# Reading a designed binder against a Maribacter recombinase, one variant at a time

The target is a recombinase from Maribacter, shown here as what may be one domain of the protein.

Target sequence: MNQKTLSVLFYLNKSKVNSKGVCPIKCRMTFNKRRKEFSTGEFIGSLEWNAKKQKTYSNTIANQQINLQLEIISVNIKKAYLQLQMLDVAFGVEKYLLNT

Starting binder, a 77-residue minibinder: DMILRILFNTARPVVIQRQVARLAAAGGKPSPSAVERIVRFVDRDFFPEEGEEEEEEDEYAADEALMAELVAESKSQ

Folding the sequences together gives this model.
């Protein structure tokens, strides 16, 4: 049951730090031992990134806007996942009723 | 699997809309041609070309250049 958990992770691609010390922020989705990654289109200095909380330090308006965008991405992914879970449950209930 | 594919396609328009909003905030017009260029730029990350090794690229500089170009085109028209 809990082995089918969706994970959404935000991280820096530190292998691509530019000359200004800025890194692209990536998103990784993991489900059922498979993963897909994409660029969020957001960039932040490596010293301004809180890896434990997976967001920027909220010390400037620009950093707060980055955190808002990351939250929007996460919410939309999790909302779609919840809708898929609810559809799967509804289908299972109907199948049960048809077999009794 | 199908679930990750569906979620991946859910994230794509969210990223695109952010870039469109950034263009508008910078004073550019999100014309259909400007939006299409943003979509193609984002899709290079979402659907990278197969068969070639990607060279190191300064993604921040590329994004910055695209936005500046689109803003300049909006003001010259």
């Amino acid at each position: 049951m809990n082995q089918k958990t969706l994970s959404v992770l935000f991280y820096l691609n530190k292998s691509k730090v530019n000359s200004k010390g800025v890194c692209p922020i990536k998103c990784r989705m993991t489900f059922n031992k498979r993963r897909k990654e994409f660029s969020t289109g957001e960039f932040i200095g490596s010293l301004e990134w809180n890896a434990k909380k997976q967001k920027t330090y909220s010390n400037t308006i620009a950093n707060q806007q980055i955190n808002l965008q990351l939250e929007i991405i996460s919410v939309n992914i999790k909302k779609a996942y919840l809708q898929l879970q609810m559809l799967d449950v509804a289908f299972g209930v109907e199948k049960y009723l048809l077999n009794t | 699997d199908m679930i990750l594919r569906i979620l991946f396609n859910t994230a794509r328009p969210v990223v695109i809309q952010r870039q469109v909003a950034r263009l508008a905030a910078a004073g550019g017009k999100p014309s259909p041609s400007a939006v299409e260029r943003i979509v193609r730029f984002v899709d290079r990350d979402f659907f990278p070309e197969e068969g070639e090794e990607e060279e190191e690229e300064d993604e921040y500089a590329a994004d910055e250049a695209l936005m500046a170009e689109l803003v300049a085109e909006s003001k010259s028209q």

Every structure below, and every gain, loss or tie, was computed; none was measured in a laboratory.

## 1. V15S/R18K/R22L

The V15S/R18K/R22L form of the binder was predicted to grip the target far less tightly than the parent, the best design so far, so the parent stayed. All three residues sit on the binder's helix 1. V15 had packed against the target's F38 and T40, R18 had formed a salt bridge with the target's E42 while resting on Q69, and R22 had only grazed G41. The variant could not be placed reliably, so its new contacts are unknown. Serine is smaller and more polar than valine, which may have suited the target's F38 poorly, but the three mutations were not separated.

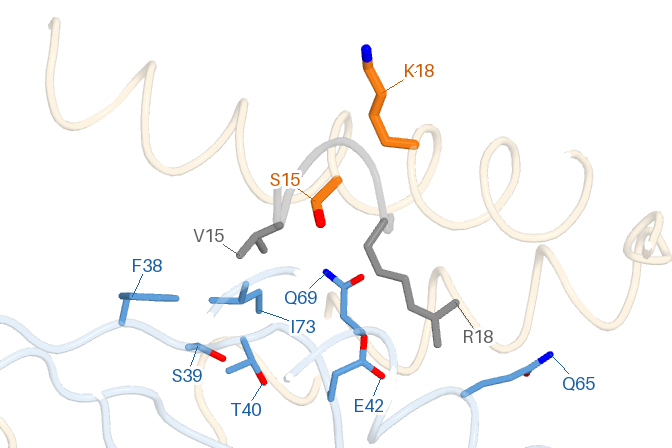
Binder mutations V15S and R18K near the target's F38, T40, E42 and Q69, with the old side chains in gray, the new ones in orange and the target's residues in blue. Only one of the repeated predictions is pictured each time, with dashes for its possible hydrogen bonds; the text goes by what most predictions agree on, which may be fewer bonds.

## 2. E59H/Y60F

The binder was altered by E59H/Y60F. Its grip on the target was predicted to stay about as it was, and the parent was kept. Both residues are on helix 3. E59 had made a salt bridge with the target's K16 and packed on P24 and F43; H59 kept only F43. F60 held on to both of Y60's partners, the target's V22 and F43. Phenylalanine keeps the aromatic ring and drops the hydroxyl, so that hydroxyl was probably not essential here, though a small gain at one position could hide a small loss at the other.

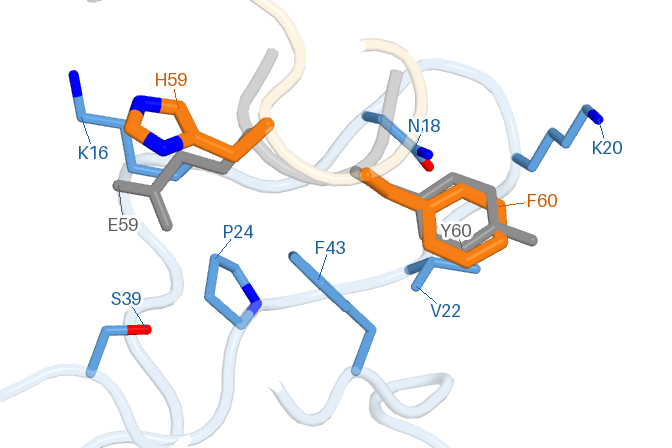
Binder mutations E59H and Y60F beside the target's K16, V22, P24 and F43.

## 3. D1E/I3V/D45P

Taken together, the D1E/I3V/D45P mutations may well make the binder hold the target less tightly than the parent, according to the model. They were not carried forward. On helix 1, I3 had packed on the target's F31 and Y81, while V3 kept only F31. E1 grazed the target's R34, much as D1 had. At the start of helix 2, D45 had rested on S39, and P45 made only glancing contacts. Elsewhere, the binder's L7 and F8 both lost the target's M29. Valine is smaller than isoleucine, which may explain the lost Y81 contact, but no single mutation can be blamed for the result.

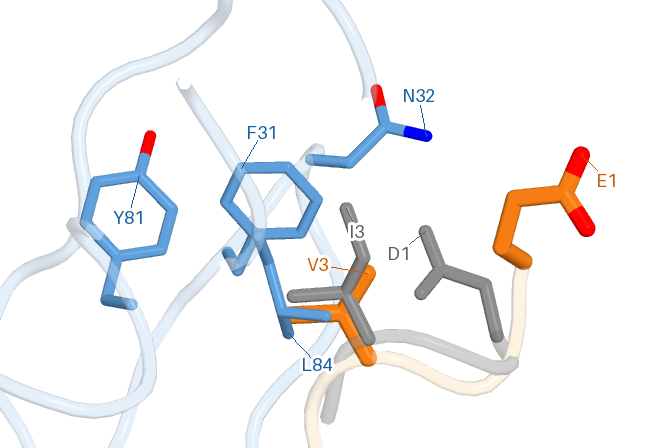
Binder mutations D1E and I3V near the target's F31, N32, Y81 and L84.

## 4. D43S/F46L

When introduced into this binder, D43S/F46L was predicted to improve binding to the target, and the variant became the new parent. Residue 43 touched nothing steadily before or after. On helix 2, F46 had packed on the target's F38; L46 packed on S39 instead, with a hydrogen bond between the two backbones. The binder's F47 now covered F38, and E59 exchanged its salt bridge with K16 for a hydrogen bond to S39. Leucine is smaller than phenylalanine, which may have left room for F47 at F38. That is an inference, and D43S was not tested separately.

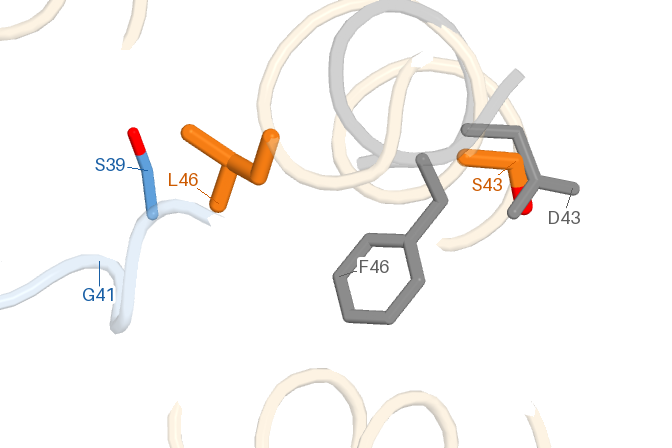
Binder mutations D43S and F46L near the target's S39 and G41, with the old binder laid onto the new pose.

## 5. I3Y/D45N/E59T

The I3Y/D45N/E59T form of the binder was predicted to grip the target more tightly, and all three mutations were carried forward. I3 had packed on the target's F31, Y81 and L84. Y3 kept those contacts, added D88, and formed hydrogen bonds to D88 and to the backbone of L84. Residue 45 had no steady contact either way. T59 kept F43 but gave up P24 and the hydrogen bond to S39. Tyrosine pairs an aromatic ring with a polar hydroxyl, so it can meet both greasy and polar neighbors, but the contacts cannot show which mutation produced the gain.

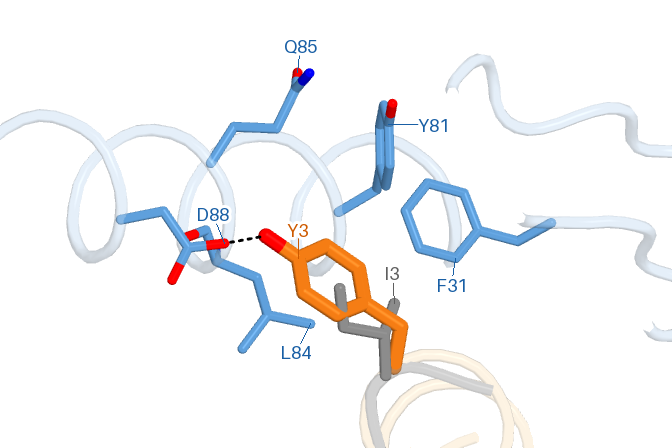
Binder mutation I3Y among the target's F31, Y81, L84 and D88.

## 6. R5Q/Y60H

The binder was altered by R5Q/Y60H. Its grip on the target was predicted to be kept about as it was, so the parent did not change. On helix 1, R5 had merely grazed the target's K36, and Q5 did the same. On helix 3, H60 packed on the target's V22 and F43, just as Y60 had. The near-tie fits this picture: both positions kept the same neighbors.

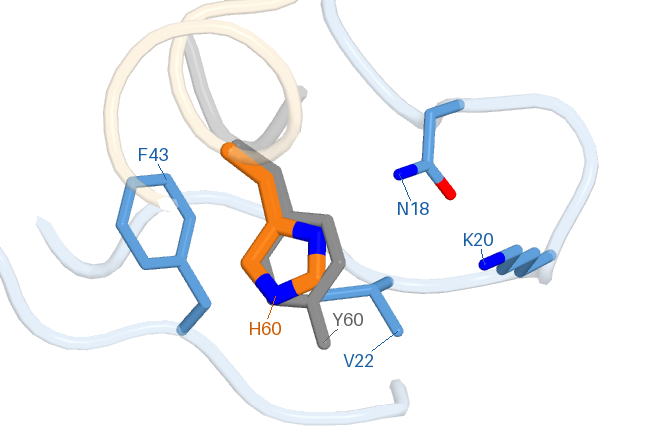
Binder mutation Y60H beside the target's N18, K20, V22 and F43.

## 7. D1Q/D58Q

Taken together, D1Q/D58Q may well leave the binder holding the target less tightly than the parent, by the model's estimate. The parent was kept. D1, at the very start of the chain, had packed on the target's R34; Q1 moved off it and brushed F31 and N32. D58, in the loop before helix 3, had grazed the target's N18, and Q58 had no steady contact. Glutamine is neutral, so Q1 could no longer offer a negative charge to R34. That may be part of the loss, but D58Q could have contributed too.

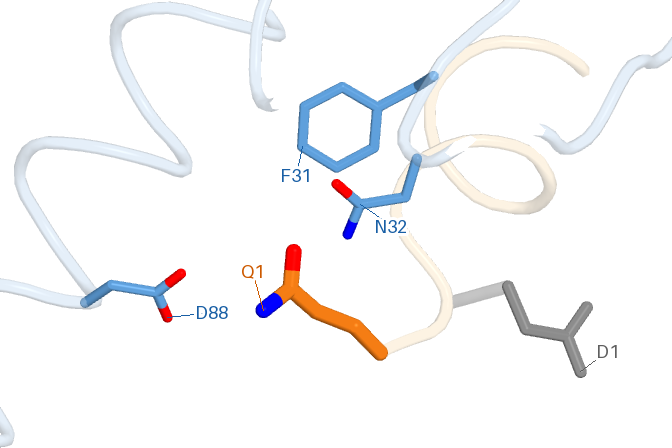
Binder mutation D1Q near the target's F31, N32 and D88, with the old binder laid onto the new pose.

## 8. I6L/F47Y/E54T

When introduced into this binder, I6L/F47Y/E54T was predicted to impair binding to the target severely, and it was not adopted. The contacts explain little of so large a drop. On helix 1, L6 packed on the target's L84 as I6 had. In the loop after helix 2, Y47 still covered F38. Only residue 54, in a later loop, changed: E54 had grazed the target's K16 and K26, and T54 reached neither. Threonine carries no negative charge to offer those lysines, which may account for some of the loss.

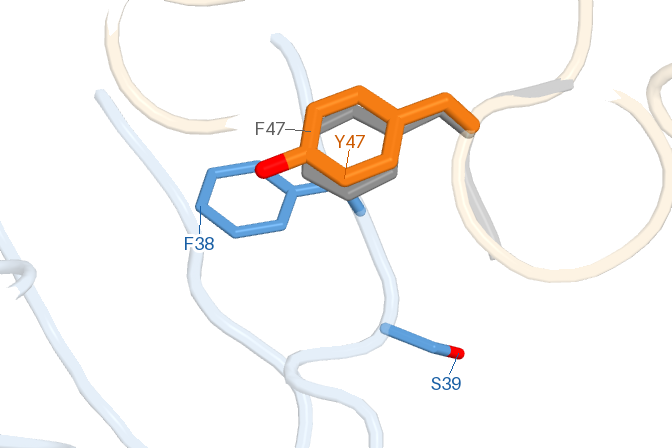
Binder mutation F47Y against the target's F38 and S39.

## 9. F47S/E49K/D58N

The F47S/E49K/D58N form of the binder was predicted to grip the target far less tightly, and the parent stayed. F47 had packed on the target's F38; S47 lost it and only skimmed K36. K49 also skimmed K36, while N58 swapped its light touch on N18 for light touches on P24 and F43. The disturbance spread to the binder's L46, which lost its backbone hydrogen bond and packing at S39 and its contact with G41. Serine is small and polar, so it probably could not replace phenylalanine's greasy ring against F38, though the other two mutations may also have mattered.

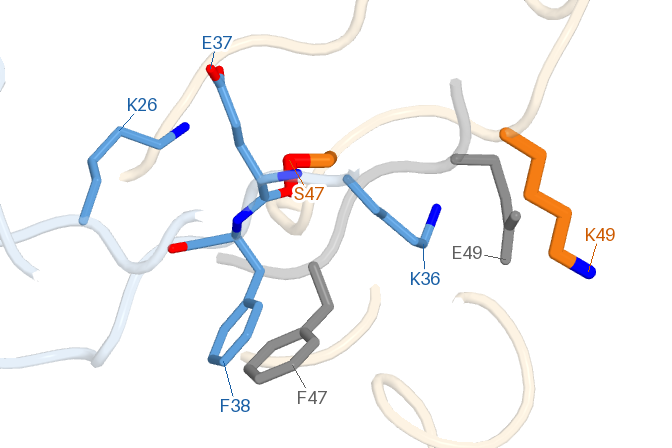
Binder mutations F47S and E49K near the target's K26, K36 and F38, with the old binder laid onto the new pose.

## 10. Y3F/F8L/E57Q

The binder was altered by Y3F/F8L/E57Q. Its grip on the target was predicted to be loosened, and the parent was retained. F3 still packed on the target's F31, Y81 and L84 but lost D88 and both of Y3's hydrogen bonds. L8 kept all of F8's partners: M29, K36 and F38. In the loop before helix 3, E57 had brushed the target's K16, and Q57 did not. Phenylalanine has no hydroxyl, which accounts for the missing hydrogen bonds. Whether their loss, the smaller side chain at 8 or the lost charge at 57 lowered the prediction is unresolved.

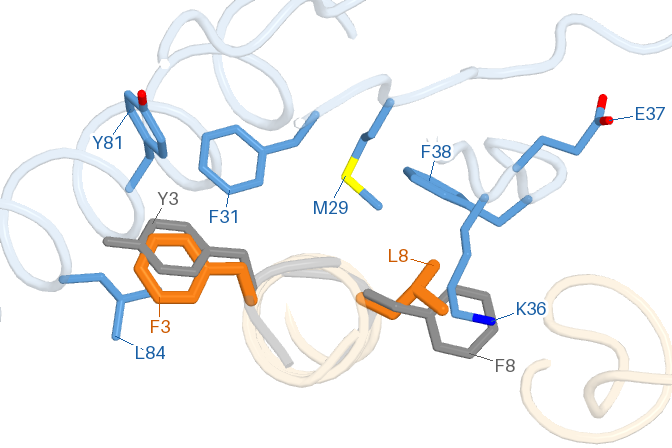
Binder mutations Y3F and F8L among the target's M29, F31, F38, Y81 and L84.

## 11. L7Q/F8N/F47M

Taken together, L7Q/F8N/F47M may well make the binder hold the target far less tightly than the parent, the model suggested. The parent was kept. L7 had been a busy residue on helix 1, packing on the target's L6, M29, I77, A80 and Y81. Its neighbor F8 had packed on M29, K36 and F38, and F47 on F38. The variant's placement was too uncertain to read new contacts. Glutamine and asparagine are polar, and probably a poor match for the greasy surface that L7 and F8 had covered.

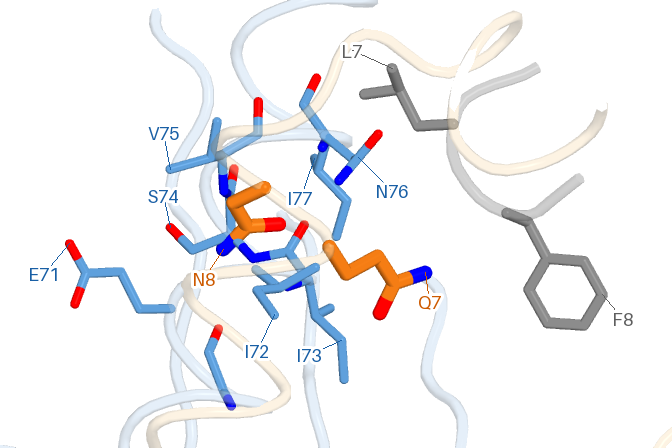
Binder mutations L7Q and F8N near the target's I73, N76 and I77, with the variant laid onto the earlier design's pose.

## 12. R5Q/Y60H/D63L

When introduced into this binder, R5Q/Y60H/D63L was predicted to improve binding to the target, and it became the new parent. The first two mutations had made little predicted difference as a pair in this same parent, so the comparison points to D63L, at least alongside them. On helix 3, L63 still only grazed the target's G41 and F43, as D63 had. H60 kept V22 and F43 and now formed a hydrogen bond with N18. The binder's E49 gained a salt bridge with K36, and D58 packed on N18. Leucine is greasy and uncharged, so it may sit more comfortably near F43 than aspartate did.

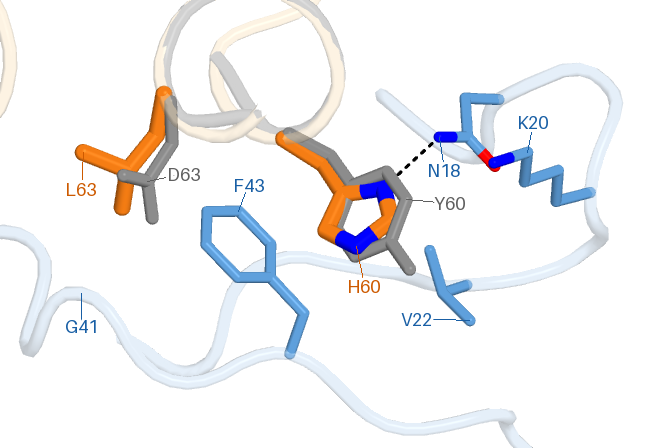
Binder mutations Y60H and D63L near the target's N18, V22, G41 and F43.

## 13. R18Y/L46H/F47Y

The R18Y/L46H/F47Y form of the binder was predicted to grip the target far less tightly, leaving the parent in place. Y18 replaced R18's salt bridge to the target's E42 with a hydrogen bond and still packed on Q69. H46 kept L46's contacts with S39 and G41, and Y47 kept F38. Three links elsewhere vanished: the binder's R22 to the backbone of G41, H60 to N18, and E64 to K20. Tyrosine is neutral, so it cannot balance E42's charge as arginine does. That may have contributed, but the mutations were not separated.

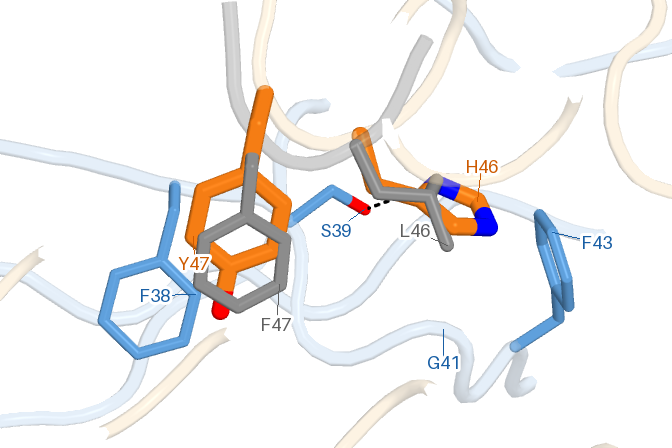
Binder mutations L46H and F47Y near the target's F38, S39 and G41.

## 14. V15T/Q19R

The binder was altered by V15T/Q19R. Its grip on the target was predicted to be greatly loosened, and neither mutation was kept. In the parent, V15 packed on the target's T40, and Q19, one turn further along helix 1, barely reached G41. No trustworthy placement emerged for the variant, so the fate of those contacts is unknown. Threonine is close to valine in size but more polar, which may be unwelcome at this spot. Q19R might equally be responsible.

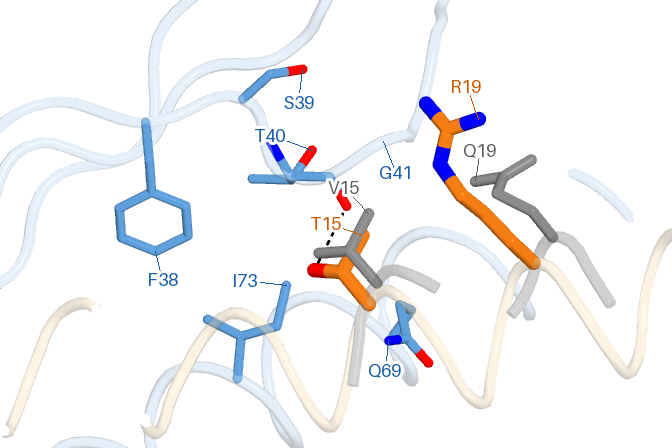
Binder mutations V15T and Q19R near the target's F38, T40, G41 and Q69.

## 15. D1Y/L4W/E64Q

Taken together, D1Y/L4W/E64Q may well make the binder hold the target far less tightly than the parent, on the computed evidence. The parent stayed. W4 kept all of L4's partners, the target's M29, F31, R34, R35 and K36, and added T30. Y1 moved from grazing R34 to grazing D88 and F91. On helix 3, E64 lost its salt bridge with K20 on becoming Q64, and the binder's E49 lost its own with K36. Glutamine has no charge to pair with K20, a likely part of the cost. The extra contact at W4 did not prevent the drop.

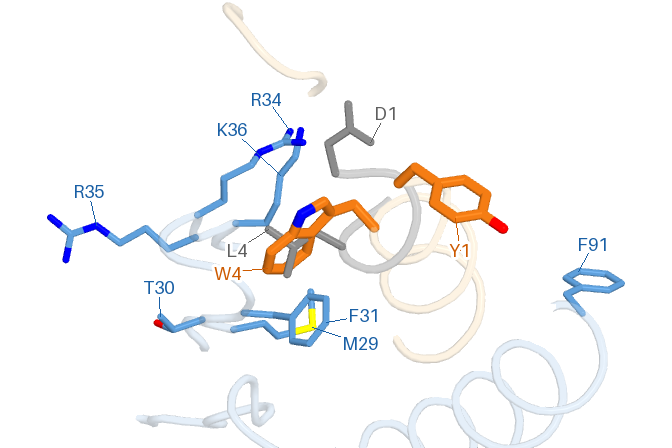
Binder mutations D1Y and L4W near the target's M29, F31, R34, R35 and F91.

## 16. Y3I/H60E

When introduced into this binder, Y3I/H60E was predicted to have almost no effect on binding to the target, and the parent was kept. I3 still packed on the target's F31, Y81 and L84 but gave up D88 and both hydrogen bonds. E60 kept the hydrogen bond to N18 and the packing on F43, lost V22, and gained a salt bridge with K20. The negative charge of glutamate suits that lysine, so a gain at 60 may have offset a loss at 3. It is also possible that neither mutation mattered much.

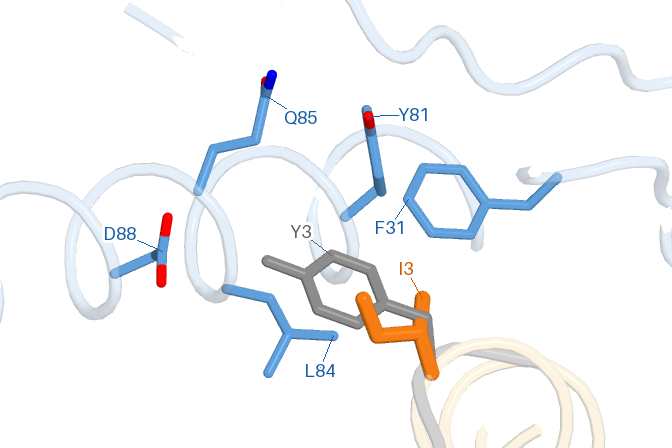
Binder mutation Y3I among the target's F31, Y81, L84 and D88.

## 17. V14D/Q19M

The V14D/Q19M form of the binder was predicted to grip the target far less tightly, and the parent was retained. V14, on helix 1, had packed on the target's I73 and N76, while Q19 had only skimmed G41. The model did not settle on a reliable position for the variant. Aspartate is charged, and probably sits badly against the greasy I73. Q19M was not tested alone, so its share is unknown.

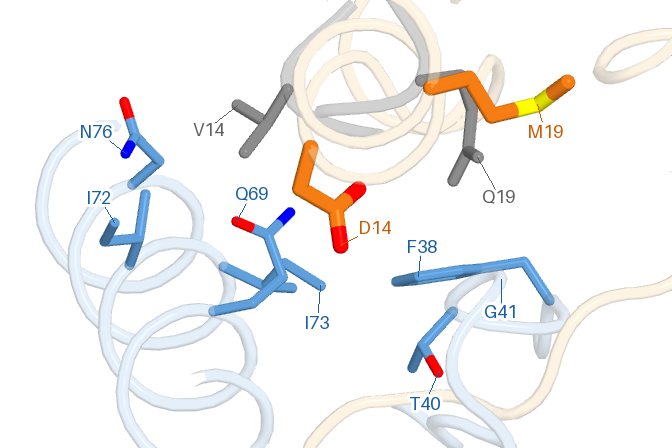
Binder mutations V14D and Q19M near the target's G41, Q69, I73 and N76, with the variant laid onto the earlier design's pose.

## 18. V15Y/E54S/T59V

The binder was altered by V15Y/E54S/T59V. Its grip on the target was predicted to be greatly loosened, so the parent stayed. V15 had packed on the target's T40, E54 had formed a salt bridge with K16, and T59 had packed on F43. The variant's contacts could not be read with any confidence. Serine is neutral and cannot form a salt bridge with K16, which may explain part of the drop; the much bulkier tyrosine at 15 is not ruled out.

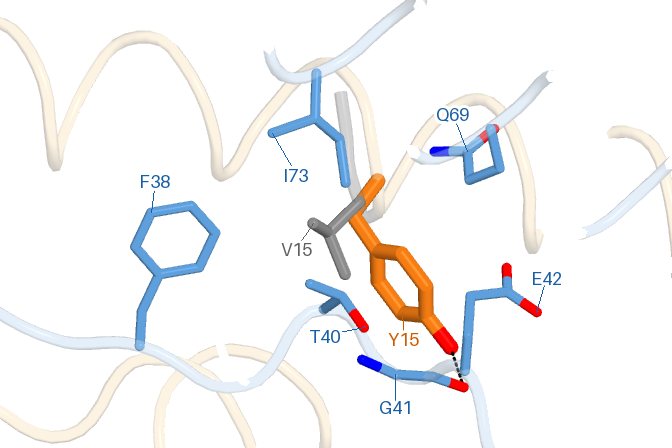
Binder mutation V15Y near the target's F38, T40, E42 and Q69.

## 19. Q5A/N45G/F47W

Taken together, Q5A/N45G/F47W may well leave the binder holding the target far less tightly than the parent, the prediction ran. None of the three was adopted. W47 kept the target's F38 and even added a hydrogen bond to the backbone of S39. A5 lost Q5's faint touch on K36, and residue 45 had no steady contact before or after. Other links disappeared: the binder's L46 to G41, E49 to K36, and H60 to N18. Tryptophan is bulkier than phenylalanine and may have disturbed its surroundings, but the contacts do not settle it.

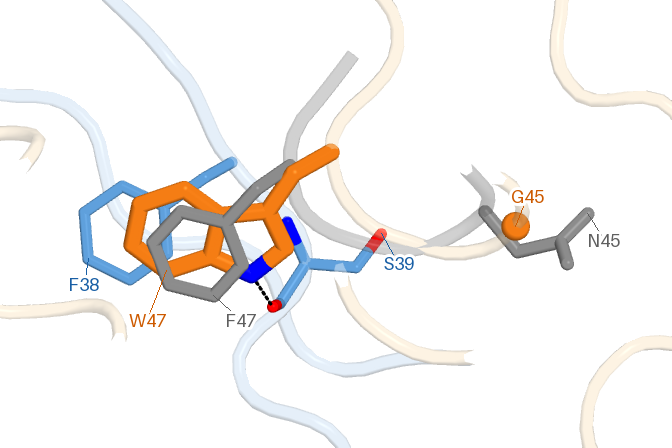
Binder mutations N45G and F47W near the target's F38 and S39.

## The final design

The best design overall was the variant from trial 12, predicted to bind far more tightly than the starting binder. It carries I3Y, R5Q, D43S, D45N, F46L, E59T, Y60H and D63L.

Final binder: DMYLQILFNTARPVVIQRQVARLAAAGGKPSPSAVERIVRFVSRNLFPEEGEEEEEEDTHAALEALMAELVAESKSQ

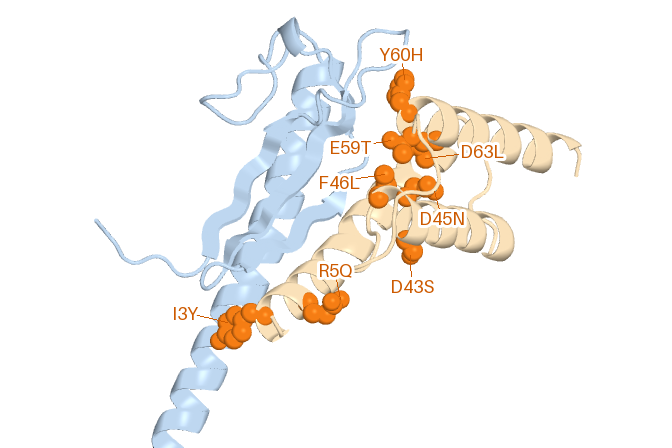
The whole final complex, with the target in pale blue, the binder in pale orange and the side chains that differ from the start as orange spheres.

## What this target wants from a binder

The predictions favor a greasy face on helix 1. Position 3 should be large enough to cover the target's F31, Y81 and L84: tyrosine, phenylalanine and isoleucine all did so, while valine lost Y81. Tyrosine's extra hydrogen bonds look helpful but not clearly necessary. L4, L7 and F8 cover the neighboring greasy patch, and polar replacements at 7 and 8 came with a large predicted loss. V14 and V15 appear best left as valine; aspartate at 14, and serine, threonine or tyrosine at 15, all appeared in much weaker variants.

Further along, L46 lies against the target's S39 and G41, and F47 covers F38. Tyrosine, serine, methionine and tryptophan at 47 all accompanied large losses, even when F38 stayed covered. Helix 3 looks more forgiving at 60, where tyrosine, phenylalanine, histidine and glutamate were all tolerated in some setting. Leucine at 63 has the clearest support of any single mutation.

Charge should complement the target. R18 faces E42, while E49, E54 and E64 face K36, K16 and K20. The predictions advise against neutralizing or reversing these, and against placing polar or charged groups on the greasy face. Most mutations were tested in groups, so these are leanings rather than rules, and keeping a contact did not guarantee keeping the predicted affinity.